# Designing a minibinder against a PqqD family protein

The target, a PqqD family protein from Archangiaceae, possibly a single domain of it: MSFRAESIPRRREGSDGQRFGADFVVMEPEGRMLRGLNDTAARIWELSDGKRTARDIAGVVALEYGVDVERVLGDSLRLLEQLAGHGLLDAVEVLR

The starting binder, 91 residues long: MSEDIEEARKFIEDFLEMIRVEKDDDADFFDDEPDPSGKVDIERLKRIKEKAKEYLEEEEEEGEIEDPELYELVKKLYKFLSKMLEKIENN

A model of the two together, with the target as the first chain:
Amino acid sequence: MSFRAESIPRRREGSDGQRFGADFVVMEPEGRMLRGLNDTAARIWELSDGKRTARDIAGVVALEYGVDVERVLGDSLRLLEQLAGHGLLDAVEVLR
Amino acid sequence: MSEDIEEARKFIEDFLEMIRVEKDDDADFFDDEPDPSGKVDIERLKRIKEKAKEYLEEEEEEGEIEDPELYELVKKLYKFLSKMLEKIENN
């Protein structure tokens, strides 16, 4: 699955996440995959609510972490593709 | 601190090492996440769940919670693993 700045990522229904100290652990809907996320990845996961574009998410993260927004956007798109490949989220189809 | 607390820390670490992101340092922005195995070690997770259950029961039987933060963490782990294993059995 390919993500672009205009894509609207959404955590898949039935996925779940839980923080354990410095670690954040996510589980895909069928329980077949667990994945550990660092702080910034966890933040992107949390912001992937089906109501924000990847660009909006990158803007939020860039502001929170004091990092260049174009750098964050590029890295966010790669992360989102990985999470989608593991069944943890998808993109909302935009109808015009 | 008691042996029970040290045992609890060990099985929590065992769980986290199984899934640990090698770079969990906030100073590094967007390191690639380690590629988790495509398979969950179900038997290992079951053993961790049972250890968590034993810890919670022992703390409740003693009528005093020595480390409330650790107790809550173990309770979260138990609930998370229970949910996961239930999903696997239903699929």

The target's site includes strands bearing Phe20, Val25, Met27 and Leu34, adjoining loops, and helices bearing Thr40, Tyr65 and His86. Every structure and binding effect here comes from computational prediction, not experiment. Each variant is compared with the parent sequence, the best design so far, and all substitutions are in the binder.

## The long loop and its flanking helices

Q: Phe30, in the binder's long loop, touches target Asp75 and Ser76. What does Phe30Gln do?

A: Predicted binding is unchanged, and the parent stays. Gln30 finds no lasting partner, the binder shifts, and its Phe29 loses contacts, so these loop interactions seem dispensable.

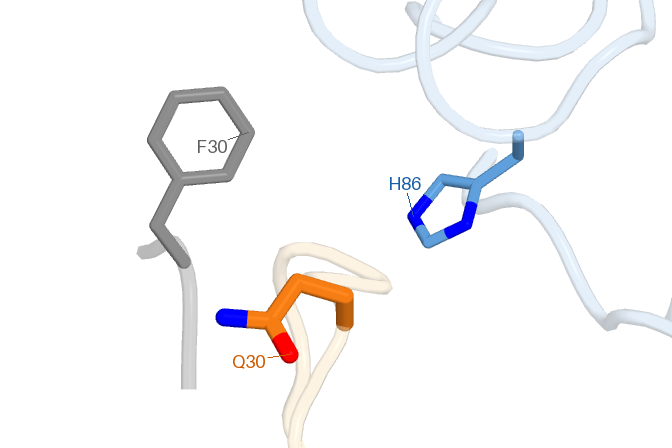
Phe30Gln near target His86, with the old binder overlaid on the new pose; old side chains are gray, new ones orange and target residues blue. Each close-up shows one of several predicted models, with close polar atoms joined by dashes; the text follows the consensus of the predictions, so the two can differ.

Q: Asp26 has no stable contact, loop residue Val40 grazes target residues 31–34, and Leu77 in helix 3 meets target Phe20. How do Asp26Arg, Val40Tyr and Leu77Val fare together?

A: Predicted affinity is lower. Arg26 stays free, Tyr40 meets target Arg32, and Val77 still reaches Phe20. Binder Phe15 and Leu16 lose strand contacts, suggesting looser packing, but no substitution can be singled out.

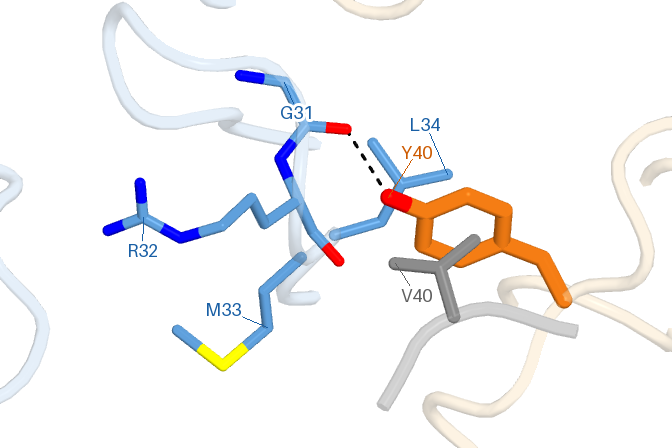
Val40Tyr beside target Gly31, Arg32, Met33 and Leu34.

Q: Neither Asp35 nor Lys39 in the loop steadily engages the target. What about Asp35Ile with Lys39Pro?

A: The modelled interface holds level. Ile35 only brushes target Arg35 and Gly36, and Pro39 brushes Arg32 and Met33, probably burying too little surface to matter.

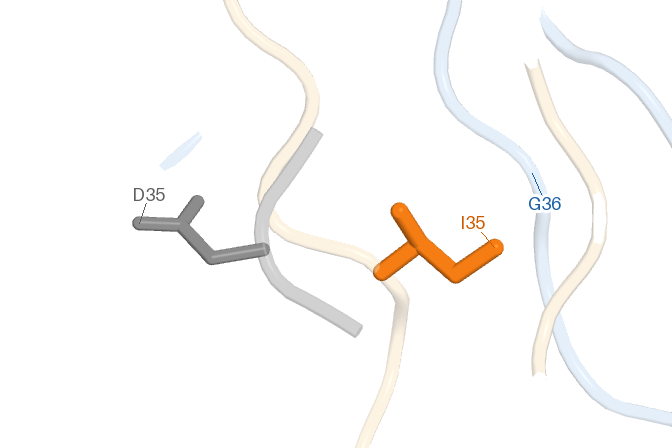
Asp35Ile near target Gly36, with the old binder overlaid.

Q: In helix 1, Phe15 covers target Phe20, Val25 and Leu34, while Leu16 meets Phe20 and Asp23. Lys87 in helix 3 touches target Met27, Glu30 and Gly31 and hydrogen-bonds to Pro29's backbone. What follows from Phe15Tyr, Leu16Ile and Lys87Arg?

A: Predicted binding is sharply reduced, and no reliable complex emerges. A hydroxyl or altered branching may disturb the hydrophobic fit, though Arg87 could also be responsible.

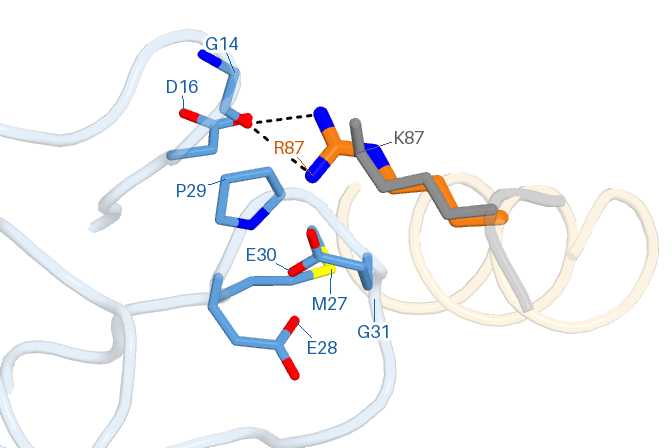
Lys87Arg amid target Gly14, Asp16 and Met27 through Gly31.

Q: Asp35 still lacks a partner in the parent sequence. What does Asp35Ile do alone?

A: Predicted affinity stays about the same. Ile35 forms a backbone hydrogen bond with target Leu34, and binder Pro34 reaches target Arg35 and His86, but losses elsewhere may offset this.

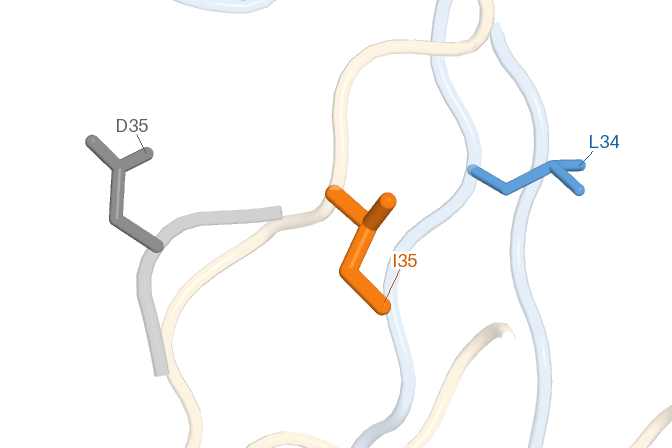
Asp35Ile beside target Leu34, with the old binder overlaid.

Q: Loop residue Glu33 is unengaged. In helix 3, Phe80 spans target Gln18, Phe20, Val25, Met27 and Leu34, and Ile88 touches Gly31. How do Glu33Leu, Phe80Ser and Ile88Leu perform?

A: The modelled interface deteriorates badly, leaving no trustworthy placement. Replacing a central aromatic ring with small, polar serine is the likeliest cause, although it is not isolated.

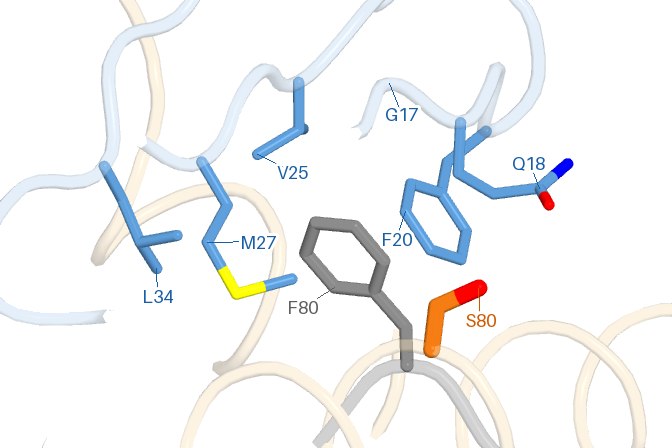
Phe80Ser by target Gln18, Phe20, Val25, Met27 and Leu34, with the variant overlaid on the earlier pose.

Q: Leu73 in helix 3 leans on target Phe20. What happens with Leu73Val?

A: There is no clear change in predicted binding. The shorter valine only skims Phe20, suggesting that this contact is peripheral.

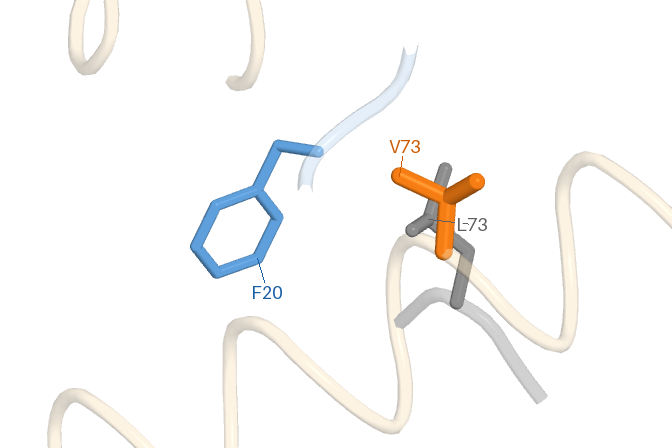
Leu73Val beside target Phe20.

Q: Loop residue Val21 touches target Gly36, and Phe30 touches Asp75 and Ser76. What do Val21Tyr and Phe30Asn bring?

A: Predicted affinity is similar, so the starting design remains the parent. Tyr21 keeps the Gly36 contact, Asn30 disengages, and the binder again shifts at Phe29's expense. Both positions appear tolerant.

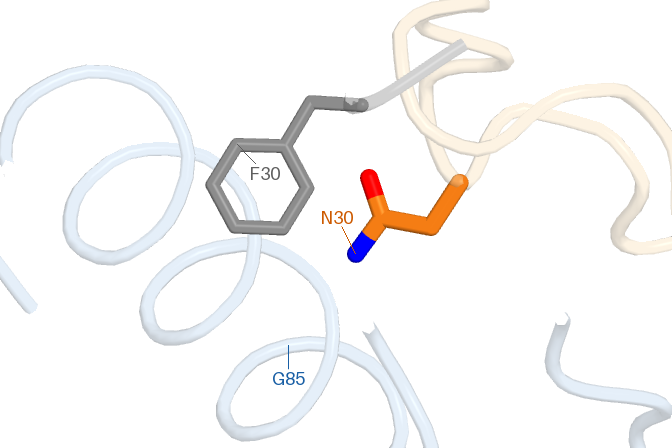
Phe30Asn near target Gly85, with the old binder overlaid.

Q: Glu6 in helix 1 and loop residues Asp35 and Pro36 have no consistent target partners. What comes of Glu6Lys, Asp35Ile and Pro36Thr?

A: Predicted binding is greatly improved, and this variant becomes the parent sequence. Lys6 remains unengaged, while Ile35 nestles among target Leu37, Gln82, Leu83 and His86. Binder Thr36 and Pro34 make backbone hydrogen bonds with target Gly36 and Asn38, respectively.

Asp35Ile alone was neutral, so the gain needs at least one companion substitution. Threonine has the backbone NH that proline lacks, which may let the loop pair with the target's strand and seat Ile35.

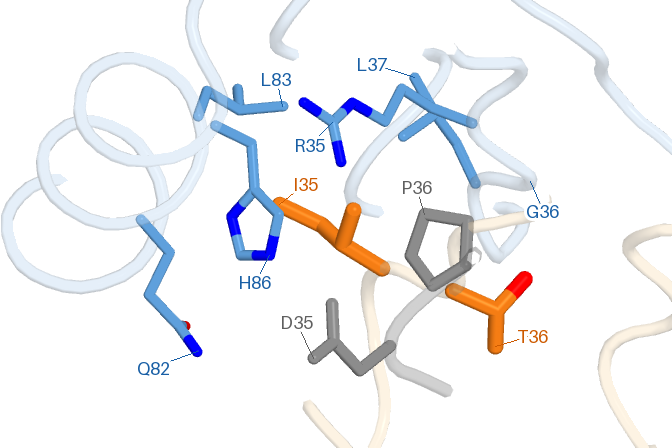
Asp35Ile and Pro36Thr among target Arg35, Gly36, Leu37, Gln82, Leu83 and His86, with the old binder overlaid.

## Helix 3 and the target's strands

Q: Thr36 pairs with target Gly36, Phe80 covers Asp16, Gln18, Phe20, Val25 and Met27, and Met84 meets Met27 and Leu34. What is the effect of Thr36Asn, Phe80Val and Met84Leu?

A: Predicted affinity is much lower. Asn36 preserves the pairing and Leu84 keeps methionine's partners, but Val80 loses Asp16, Val25 and Met27 while gaining Leu34. The missing ring is again a suspect, though binder Ser37 and Gly38 also lose hydrogen bonds.

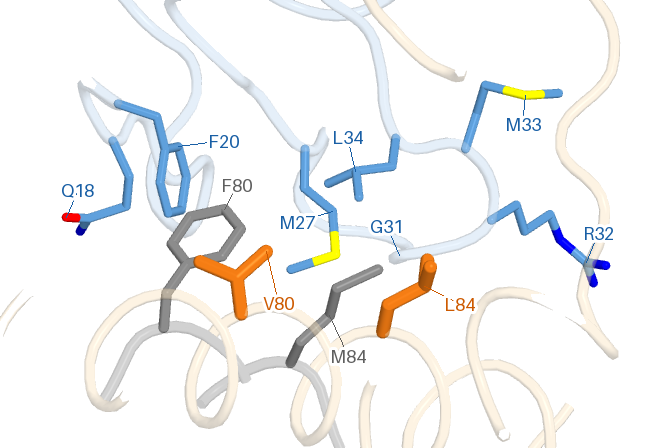
Phe80Val and Met84Leu facing target Gln18, Phe20, Met27 and Gly31 through Leu34.

Q: Lys87 now forms a salt bridge with target Asp16, hydrogen-bonds to Gly14's backbone and touches Met27. How does Lys87Phe compare?

A: Predicted binding is reduced. Phe87 lies against target Gly14, Met27 and Pro29, but a ring can supply neither polar interaction, which probably explains the loss.

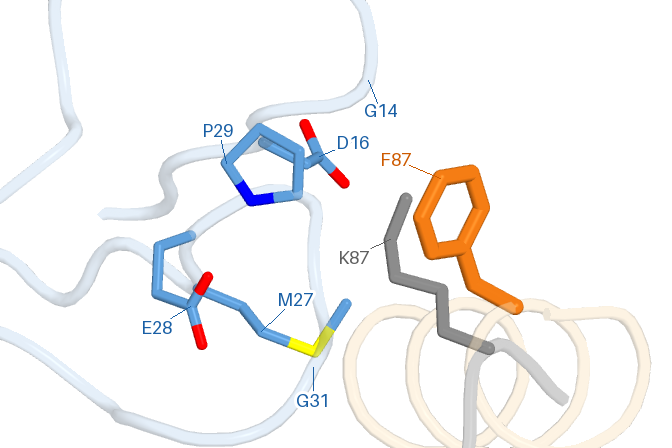
Lys87Phe amid target Gly14, Asp16, Met27 and Pro29.

Q: Met84 rests on target Met27 and Leu34. What about Met84Ile?

A: The modelled interface is comparable, and the parent stays. Ile84 keeps Met27 and trades Leu34 for Asp16, so another hydrophobic side chain apparently serves.

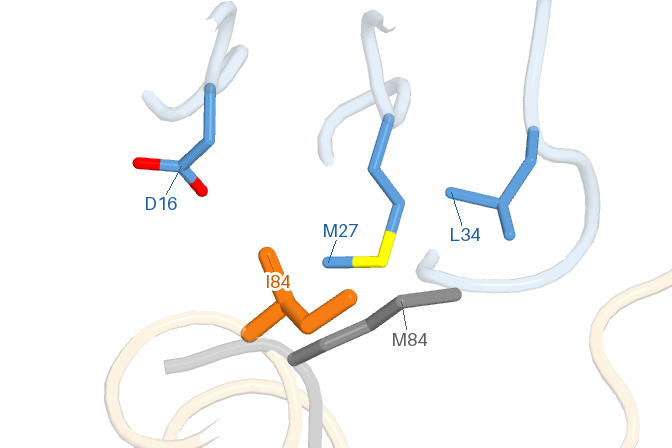
Met84Ile near target Asp16, Met27 and Leu34.

Q: Val21 is now unengaged, Lys39 touches target Met33, and Phe80 covers the strands. What do Val21Met, Lys39Met and Phe80Tyr do?

A: Predicted binding is essentially unchanged, and the variant is set aside. Met21 reaches target Leu37 and Asn38, and Met39 keeps Met33. Tyr80 retains the ring's contacts and hydrogen-bonds to the backbone of target Asp16, Val25 and Met27. Binder Lys87 loses its salt bridge, perhaps cancelling these gains.

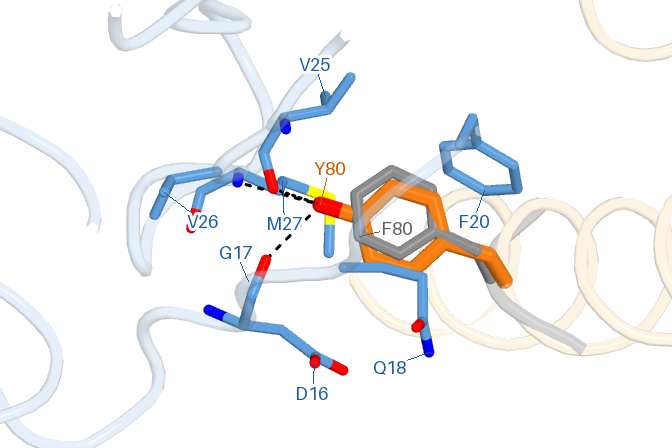
Phe80Tyr against target Asp16, Gln18, Phe20, Val25 and Met27.

## Around the rim of the hydrophobic patch

Q: Phe30 now contacts target Thr40 and Asp75. What follows from Phe30Leu?

A: Predicted affinity hardly moves. Leu30 leaves the target and binder Phe29 sheds contacts, again suggesting that this stretch contributes little.

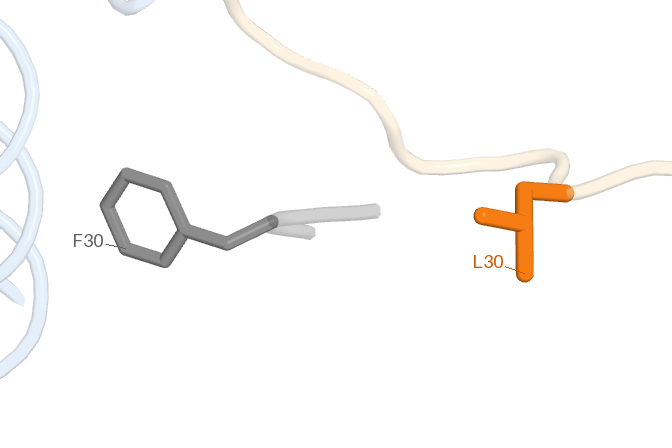
Phe30Leu, with the old binder overlaid and no target residue close enough to draw.

Q: Ile19 in helix 1 touches target Val25, Leu34 and Gly36. How does Ile19Ala fare?

A: The modelled interface improves, making this the parent sequence. Ala19 keeps only Val25, so the contacts do not explain the gain. Removing a branched side chain might ease a local clash.

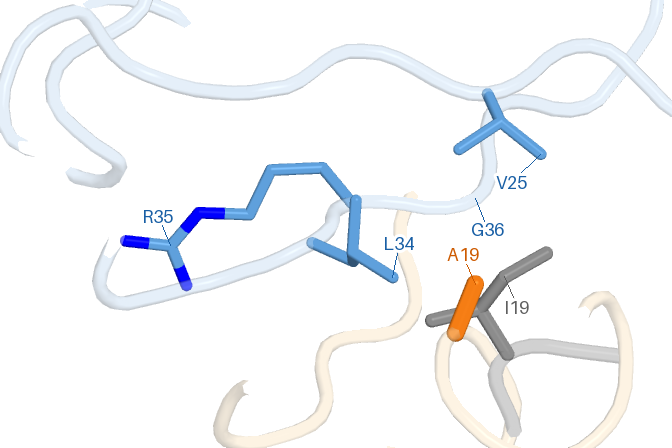
Ile19Ala near target Val25, Leu34, Arg35 and Gly36.

Q: Ala19 touches target Val25, and Phe30 touches Thr40. What happens with Ala19Tyr and Phe30Lys?

A: Predicted affinity is higher, and both substitutions are carried forward. Tyr19 lies on target Leu34 and Lys30 has no fixed partner, while binder Val21 gains target Leu37 and Asn38. Earlier neutral results at position 30 point toward tyrosine, but neither substitution is isolated. Shape may matter more than size at position 19.

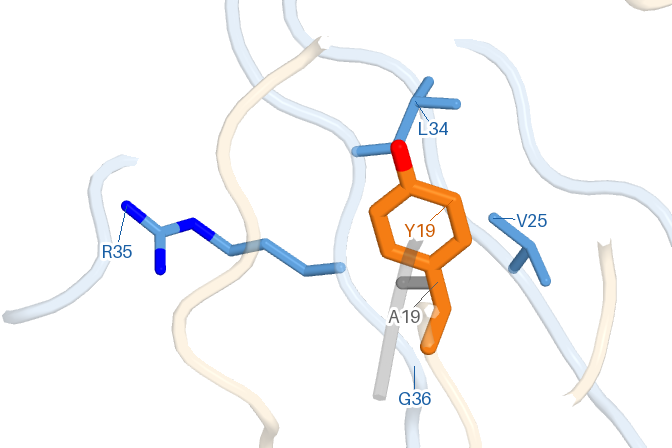
Ala19Tyr near target Val25, Leu34, Arg35 and Gly36.

Q: Loop residue Asp32 skims target Gln82, and Met84 meets Met27, Gly31 and Leu34. What do Asp32His and Met84Ser give?

A: The modelled interface deteriorates, so the parent stands. His32 is unengaged, Ser84 retains only Met27, and binder Phe80 and Lys83 lose that residue. Serine probably leaves the patch underfilled, though His32 may contribute.

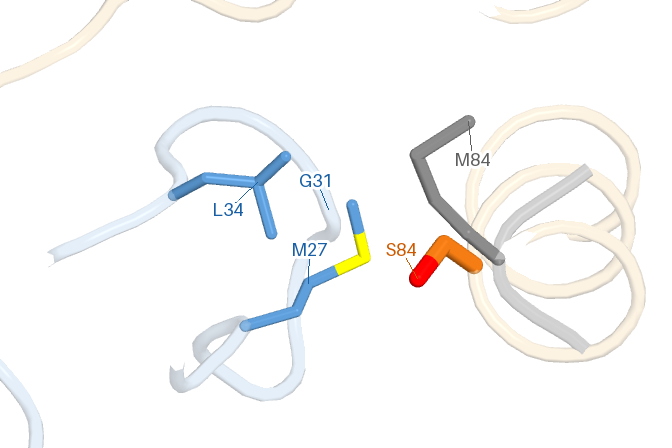
Met84Ser near target Met27, Gly31 and Leu34.

## The whole interface

The best design carries Glu6Lys, Ile19Tyr, Phe30Lys, Asp35Ile and Pro36Thr, and its predicted binding is greatly improved over the start: MSEDIKEARKFIEDFLEMYRVEKDDDADFKDDEPITSGKVDIERLKRIKEKAKEYLEEEEEEGEIEDPELYELVKKLYKFLSKMLEKIENN

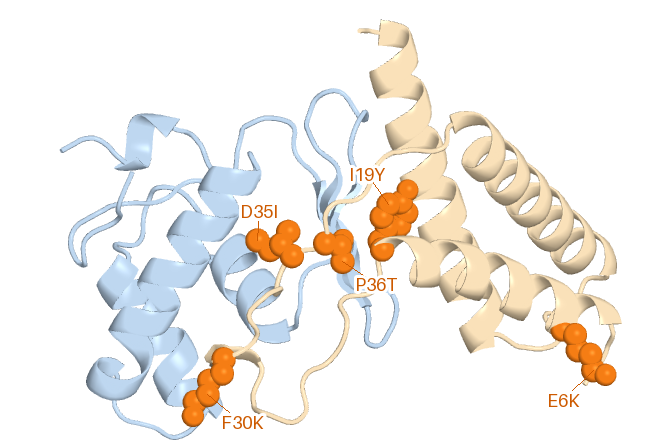
The final complex, with the target pale blue, the binder pale orange and substituted side chains as orange spheres.

The predictions favor covering the target's Phe20, Val25, Met27 and Leu34 with hydrophobic side chains: binder Phe15 and Leu16, an aromatic ring at 80, and methionine or isoleucine at 84. They also favor a loop that pairs its backbone with target Gly36 and Asn38, with Thr36 alongside an Ile35 tucked against target Leu37, Leu83 and His86. Lysine suits position 87, near target Asp16. At 19, alanine is preferred to isoleucine, and tyrosine does better still in combination with Lys30.

Positions 21, 30, 39 and 73 appear tolerant. The predictions argue against phenylalanine at 87 and, less certainly because other substitutions accompanied them, against small side chains at 80, serine at 84 and proline at 36.